Substitutions in an antibody Fv against YsaB

The target is the uncharacterized lipoprotein YsaB from Escherichia coli O157:H7.

Target sequence: CSTPSPVQKAQRVKVDPLRSLNMEALCKDQAAKRYNTGEQKIDVTAFEQFQGSYEMRGYTFRKEQFVCSFDADGHFLHLSMR

Starting Fv, with heavy (HC) and light (LC) chains each numbered sequentially: VH: QVQLVQSGAEVKKPGSSVKVSCKASGYTFTSYAVSWVRQAPGQGLEYLGYIYSKGDLVNYNEKFKGRVTITADKSTSTAYMELSSLRSEDTAVYYCARIAYSLKDGATLDVWGQGTMVTVSS VL: DVVMTQSPLSLPVTLGQPASISCRSSQSLVDNHGNNVLNWFQQRPGQSPRRLIYKASSRGSGVPDRFSGSGSGTDFTLKISRVEAEDVGVYYCMQSLQAPFTFGQGTKLEIK

Folding the sequences together gives this model.
């Protein structure tokens, strides 16, 4: 068995149009908790869409970098400190 | 003060295109989505789509798929809606409206632009 | 698409009297967090819509307390406790639970 390439393929995905806003809200919530700060001090600066996942990148007010990862349905998976 | 200011009225011929701008001020543009809603004379409100500029994510109402293009310019905090292959029934006031979202409150349209009248006539 | 149905479509009201507008959705508007994601807008003659209510019952900033929203699931109500002359206009409910966002037909409030 082999895994296919992570190349995003055209598909008729009925994407919840609020999924990106929801993912950002989840990422900010998780980052605020991890860094023990308020959500207003979290800045999500980048969003990348892959086949089977999403990533959001951001910084705290102290320039601490993080990446939030989500599954294909937009459920939060984990926050990676960078 | 949060504000959405739209481009001026347009008169267009059938078959042409129109591009309406919506300049945002008073908030961090990339932290909110911008939606587009239209209203034909004497009629109700109709959703066209939205853009979340922090990833160039767009959603279109399938009724308009293929004719509506929504874009944004982050450097000028401006959203755009372009409608092609215009017909007389596209005559309407076109509004932009900011989507505010939180886990606690869900989504809402909290700030509206002043509207842009687009008239399509031969 | 979620169908939103308002009643009445025309609402003549005597100044100082209460007004009530109903909105029904074709499916539940409750999100995964328990929010009823239903909005009310006011459109005065010649103006852009203005948000009155979000999350079924929360008033927007600057909205007078004579406006209130209630309801859950599929049945929602906007009430004006004491109608003033400035309240003339068309009122719309809108669901923002899922795209496409959909509006009720509108209720035209007039002073009789």

Nothing here is measured at the bench: all structures and effects on binding are computed predictions.

1. Mutant LC F101Y has far lower predicted affinity than the incumbent, which is the starting design. The phenylalanine in CDR-L3 rests against target L18, whereas the tyrosine mutant cannot be placed reliably. Tyrosine adds only a hydroxyl, so a polar group may be unwelcome beside this leucine. The phenylalanine stays.

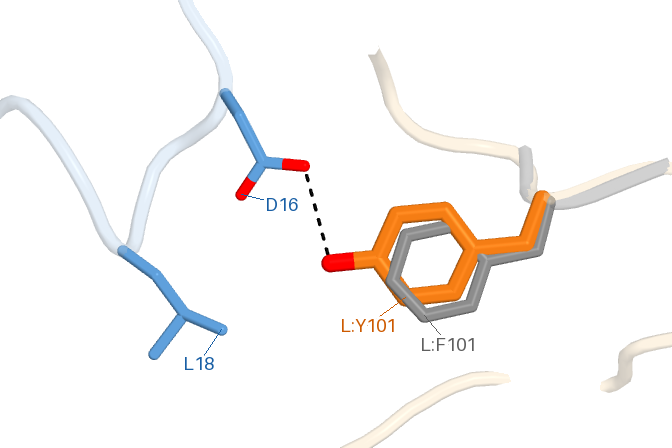
LC F101Y near target D16 and L18, with the old binder overlaid on the new pose, the old side chain gray, the new one orange and target residues blue. Throughout, dashed lines are the polar contacts of just the one model drawn; a bond that most other predictions lack is treated as absent in the text.

2. What HC K54R does is leave predicted binding about as it was. The CDR-H2 lysine forms a salt bridge with target E24 and a hydrogen bond to the backbone of target V44, but lies near the like charge of target K28. Arginine reproduces all of this and also packs against target V44. It seems to inherit both the attraction and the repulsion, and is not adopted.

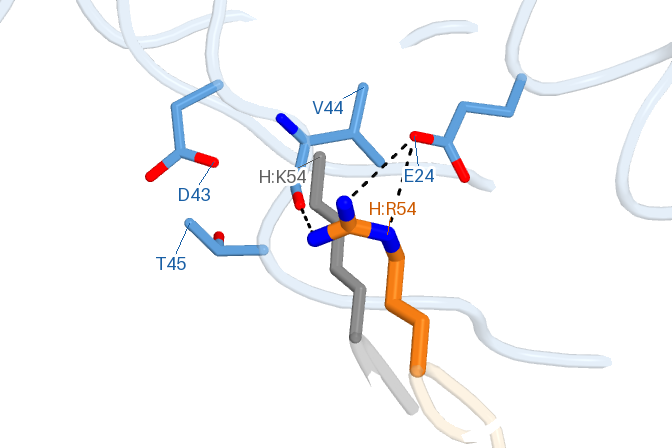
HC K54R with target E24, D43, V44 and T45.

3. The LC Q98Y mutant roughly keeps its predicted affinity. The CDR-L3 glutamine has no lasting contact with the target, and tyrosine only grazes target L18. The ring probably buries too little surface to matter, and the incumbent stands.

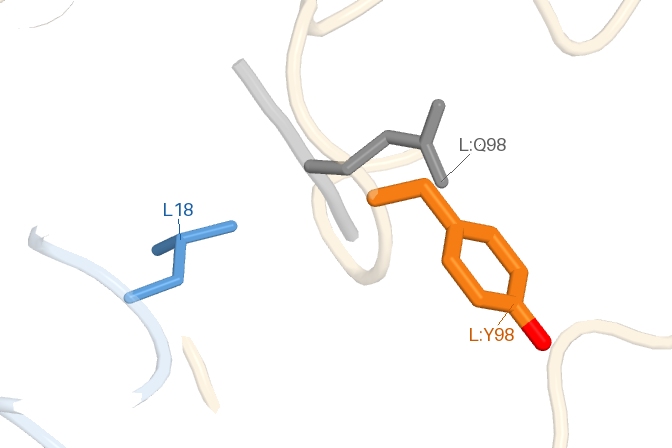
LC Q98Y with target L18.

4. Judged against the incumbent, the modelled hold of HC K54W on the target is looser. Tryptophan cannot reproduce the lysine's salt bridge with target E24, and its bulk may be hard to accommodate, though the pose is too uncertain to confirm this. The substitution is dropped.

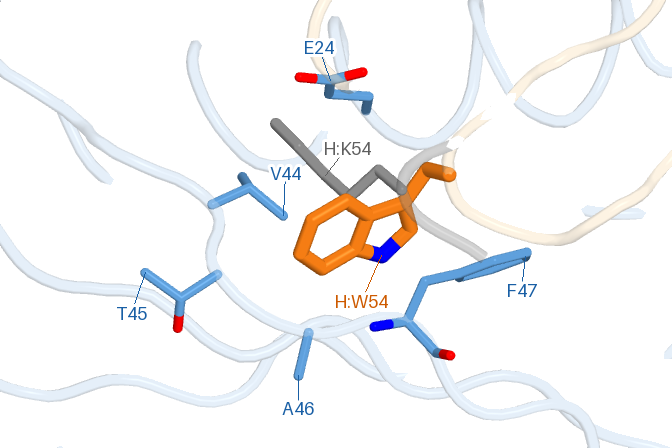
HC K54W with target E24 and V44 through F47.

5. With HC L57Q, predicted binding stays about level. This CDR-H2 position trades nonpolar contact with target F47 for a hydrogen bond to target S20. Nearby, HC Y52 gains packing against target P17 and E24, while HC Y50 loses its hydrogen bond to the backbone of target L18. The changes may cancel, and leucine is retained.

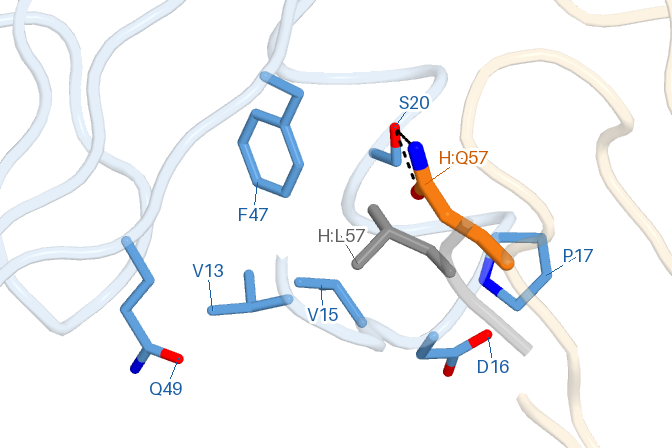
HC L57Q with target V15, P17, S20 and F47.

6. Mutant HC L103M has lower predicted affinity than the incumbent and is set aside. The CDR-H3 leucine lies against A25 and L26 on a target helix. Methionine is also nonpolar, but unbranched and more flexible, so shape may matter here. Without a dependable pose for the mutant, that remains a guess.

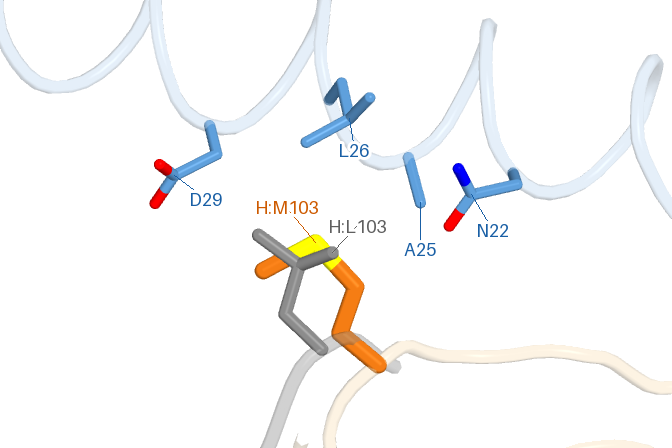
HC L103M with target N22, A25, L26 and D29.

7. The effect of HC K54V is to boost predicted binding, and this mutant becomes the incumbent. The pose shifts, and valine gives up the lysine's polar contacts with target E24 and V44 to pack against A46 and F47 on a target strand. HC Y52 gains packing against target E24 and M56, and HC S31 hydrogen-bonds to target K28. A compact nonpolar residue plausibly suits the strand while removing the repulsion from target K28.

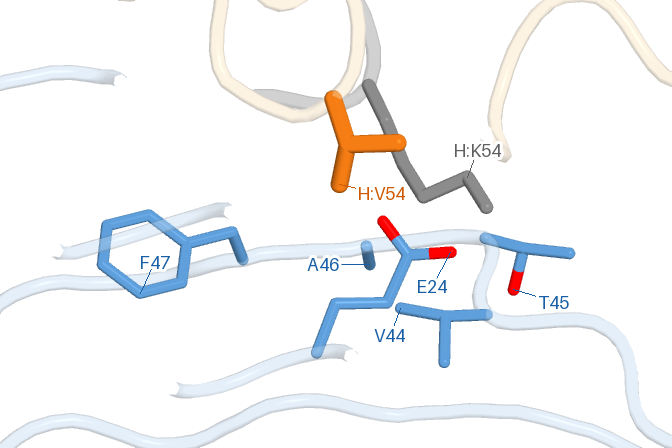
HC K54V with target E24, V44, A46 and F47.

8. The HC A33M mutant loses predicted affinity and is not kept. The CDR-H1 alanine only brushes target L21, while methionine packs against target P17, L18 and L21. However, HC V54 loses its packing with target F47, as does LC F101 with target L18. The longer side chain may win its contacts by displacing more useful ones.

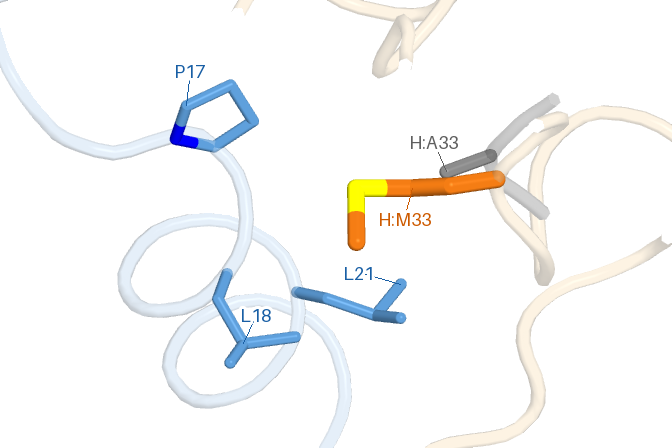
HC A33M with target P17, L18 and L21.

9. Compared with the incumbent, HC L57W is expected to hold the target more loosely. In the current pose, leucine lies against target V15, P17 and F47. Tryptophan keeps target F47 but otherwise turns to target S20, Q49 and Y54. These new partners apparently do not make up for the old ones, so leucine stays.

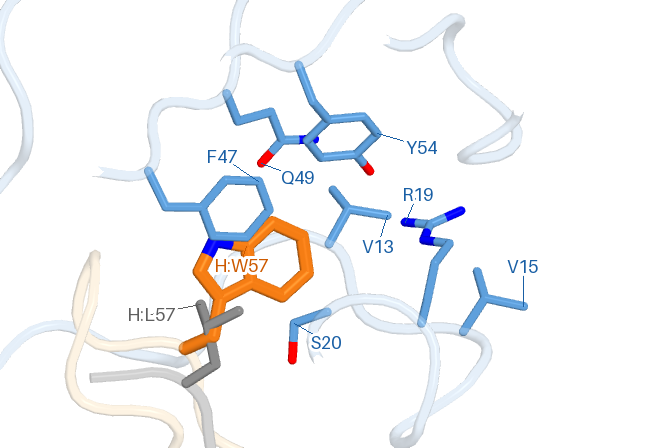
HC L57W with target V15, S20, F47, Q49 and Y54.

10. Given HC G55W, predicted binding rises sharply. The CDR-H2 glycine scarcely reaches target F47, but tryptophan lies along target V44, T45, A46 and F47 and hydrogen-bonds to target E24. Indole offers a broad face and an NH donor, which probably suits a strand with an acidic residue beside it. The pose shifts again: HC Y50 and N59 gain contacts with target D16, while HC S31 loses its bond to target K28 and HC Y52 leaves target S20 and M56. The incumbent is now HC K54V+G55W.

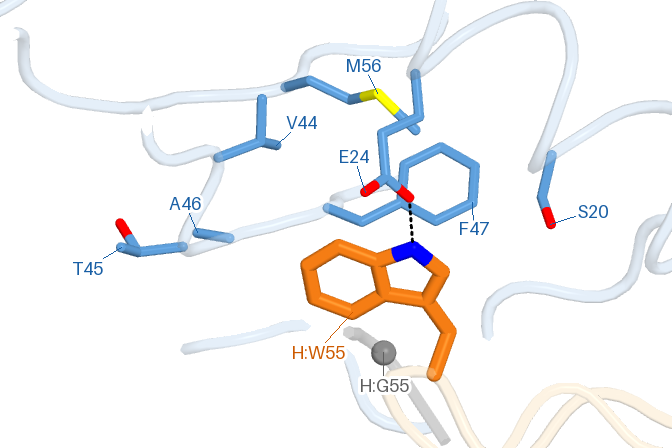
HC G55W with target E24 and V44 through F47.

11. Mutant HC V58I is similar to the incumbent in predicted affinity and is not carried forward. Both side chains at this CDR-H2 position merely skim target P17, so the extra carbon seems to have little to engage.

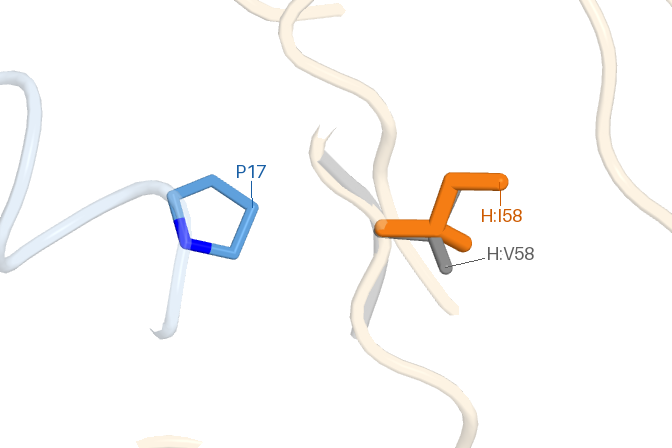
HC V58I with target P17.

12. What LC S96I does is strengthen predicted binding. Serine and isoleucine at this CDR-L3 position both make only marginal contact with target L18, so direct contacts do not explain the gain. The effect may be indirect, since HC Y50 gains a hydrogen bond to the backbone of target L18 while losing its packing against target D16. The incumbent becomes HC K54V + HC G55W + LC S96I.

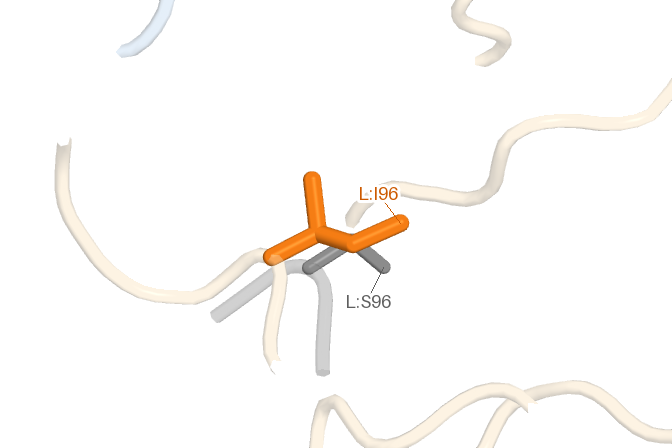
LC S96I, with no target residue near enough to draw.

13. The LC F101M mutant retains about the same predicted affinity. Methionine does not maintain the phenylalanine's contact with target L18, and HC Y50 loses its backbone bond there. New packing elsewhere, including HC L57 against target F47, may compensate. The ring appears dispensable, but the incumbent is unchanged.

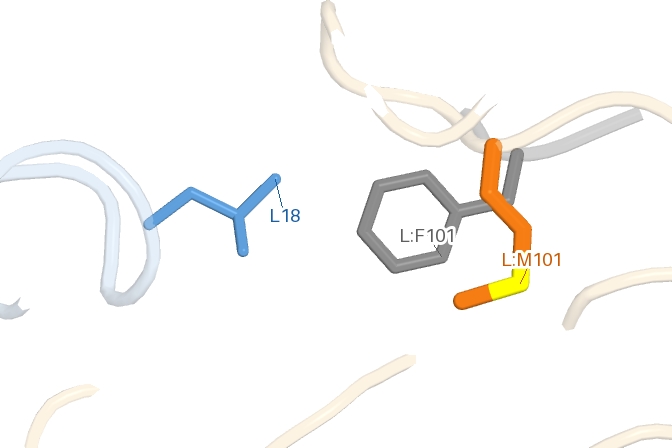
LC F101M with target L18.

14. Next to the incumbent, HC A33W has a far looser modelled hold on the target and is discarded. Like methionine, tryptophan presses against target P17, L18 and L21, where alanine hardly reaches. This time HC Y50 loses its packing with target L18. Both results suggest that bulk here crowds out neighboring contacts.

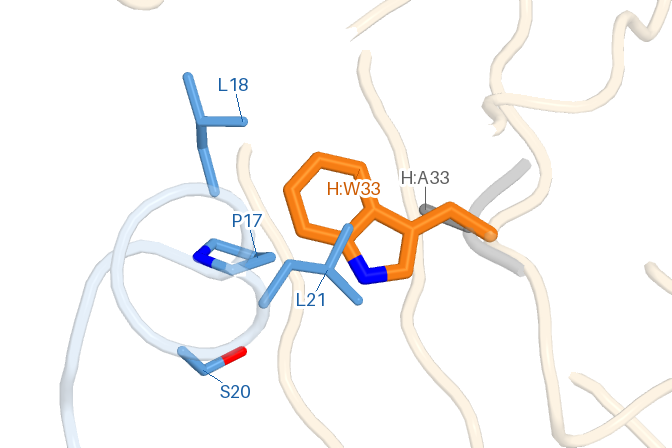
HC A33W with target P17, L18, S20 and L21.

15. Predicted binding stays roughly level with LC F101I, which is not adopted. Isoleucine loses the phenylalanine's contact with target L18, but LC I96 now packs there. Since methionine and isoleucine are tolerated and tyrosine, in the starting design, is not, nonpolar character probably matters more than exact shape.

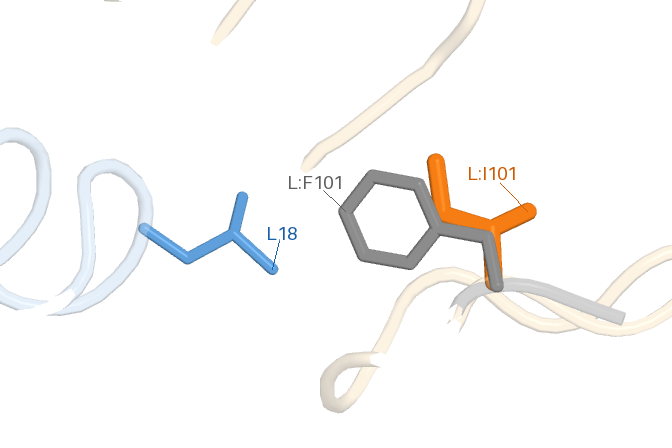
LC F101I with target L18.

16. Mutant HC L57K has much lower predicted affinity than the incumbent. Leucine now covers target V13, V15 and P17, whereas lysine lies against target C1 and F47. HC Y50 and N59 lose their hydrogen bonds to target D16, and HC Y50 also loses its bond to the backbone of target L18. A charged residue likely suits the nonpolar patch poorly, and leucine remains.

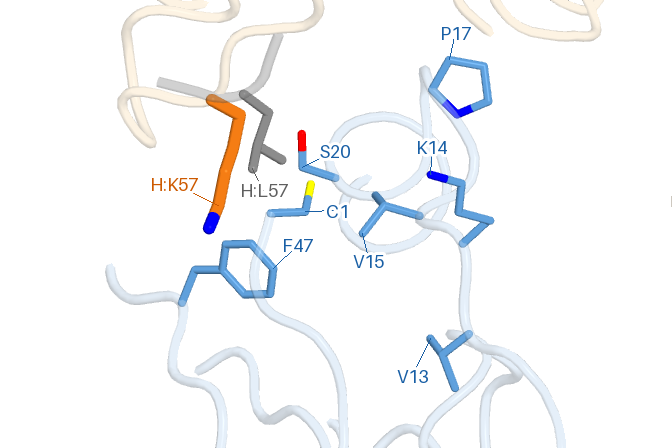
HC L57K with target C1, V13, V15, P17 and F47.

17. The effect of HC L57Y is to reduce predicted binding greatly. Tyrosine leaves the leucine's patch for target S20 and F47, and the same hydrogen bonds disappear as with lysine. As with tryptophan, a large ring seems unable to take the leucine's place. The incumbent stands.

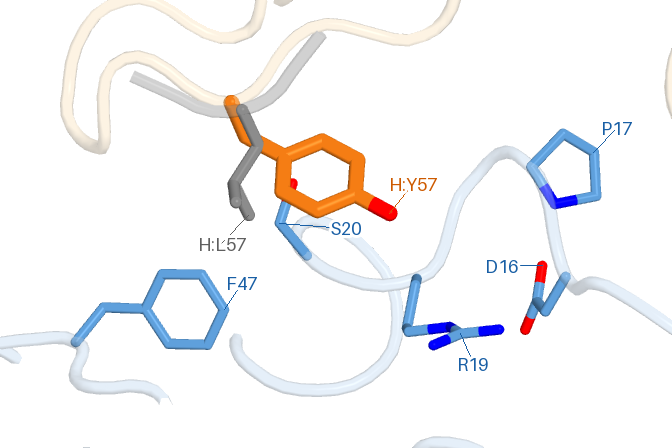
HC L57Y near target D16, P17, S20 and F47, with the old binder overlaid on the new pose.

18. The HC L103Y mutant loses a great deal of predicted affinity and is rejected. Tyrosine keeps the leucine's contacts with target A25 and L26 and adds packing and a hydrogen bond to target D29. Elsewhere, HC W55 stops packing against target V44. The ring may disturb the overall fit, but the contacts do not account for so large a loss.

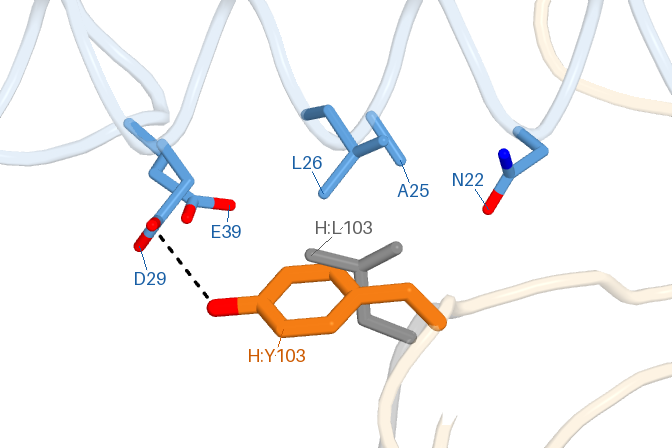
HC L103Y with target A25, L26 and D29.

The best design overall is HC K54V + HC G55W + LC S96I, which is predicted to bind far better than the starting Fv.

Final sequences: VH: QVQLVQSGAEVKKPGSSVKVSCKASGYTFTSYAVSWVRQAPGQGLEYLGYIYSVWDLVNYNEKFKGRVTITADKSTSTAYMELSSLRSEDTAVYYCARIAYSLKDGATLDVWGQGTMVTVSS VL: DVVMTQSPLSLPVTLGQPASISCRSSQSLVDNHGNNVLNWFQQRPGQSPRRLIYKASSRGSGVPDRFSGSGSGTDFTLKISRVEAEDVGVYYCMQILQAPFTFGQGTKLEIK

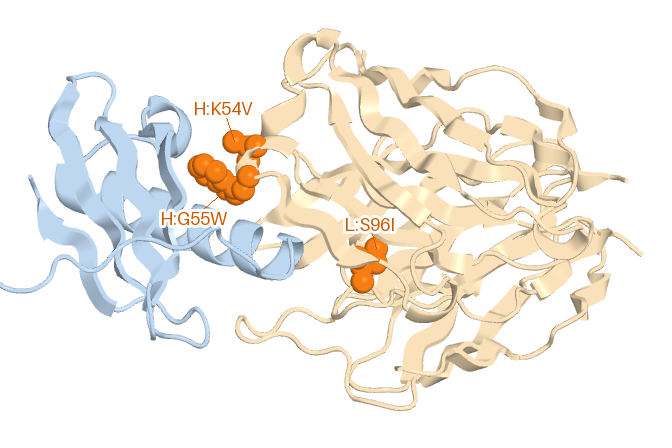
The final complex, with the target pale blue, the binder pale orange and side chains that differ from the start as orange spheres.

Against YsaB, the predictions favor an interface carried mainly by CDR-H2. They prefer a compact nonpolar residue at HC 54, tryptophan at HC 55 to cover target V44 through F47 and bond to target E24, and leucine at HC 57 against target V13, V15 and P17. HC Y50, Y52, N59 and Y101 combine packing with hydrogen bonds along target D16 through A25, and LC H33 bonds to target N22, although none of these positions is varied here. Leucine is favored at HC 103 against target A25 and L26, as are nonpolar residues at LC 96 and LC 101 near target L18.

The predictions disfavor bulk at HC 33, tryptophan at HC 54, lysine or large rings at HC 57, methionine or tyrosine at HC 103, and tyrosine at LC 101. Added contacts alone are a poor guide, because a larger side chain can gain them while its neighbors lose theirs.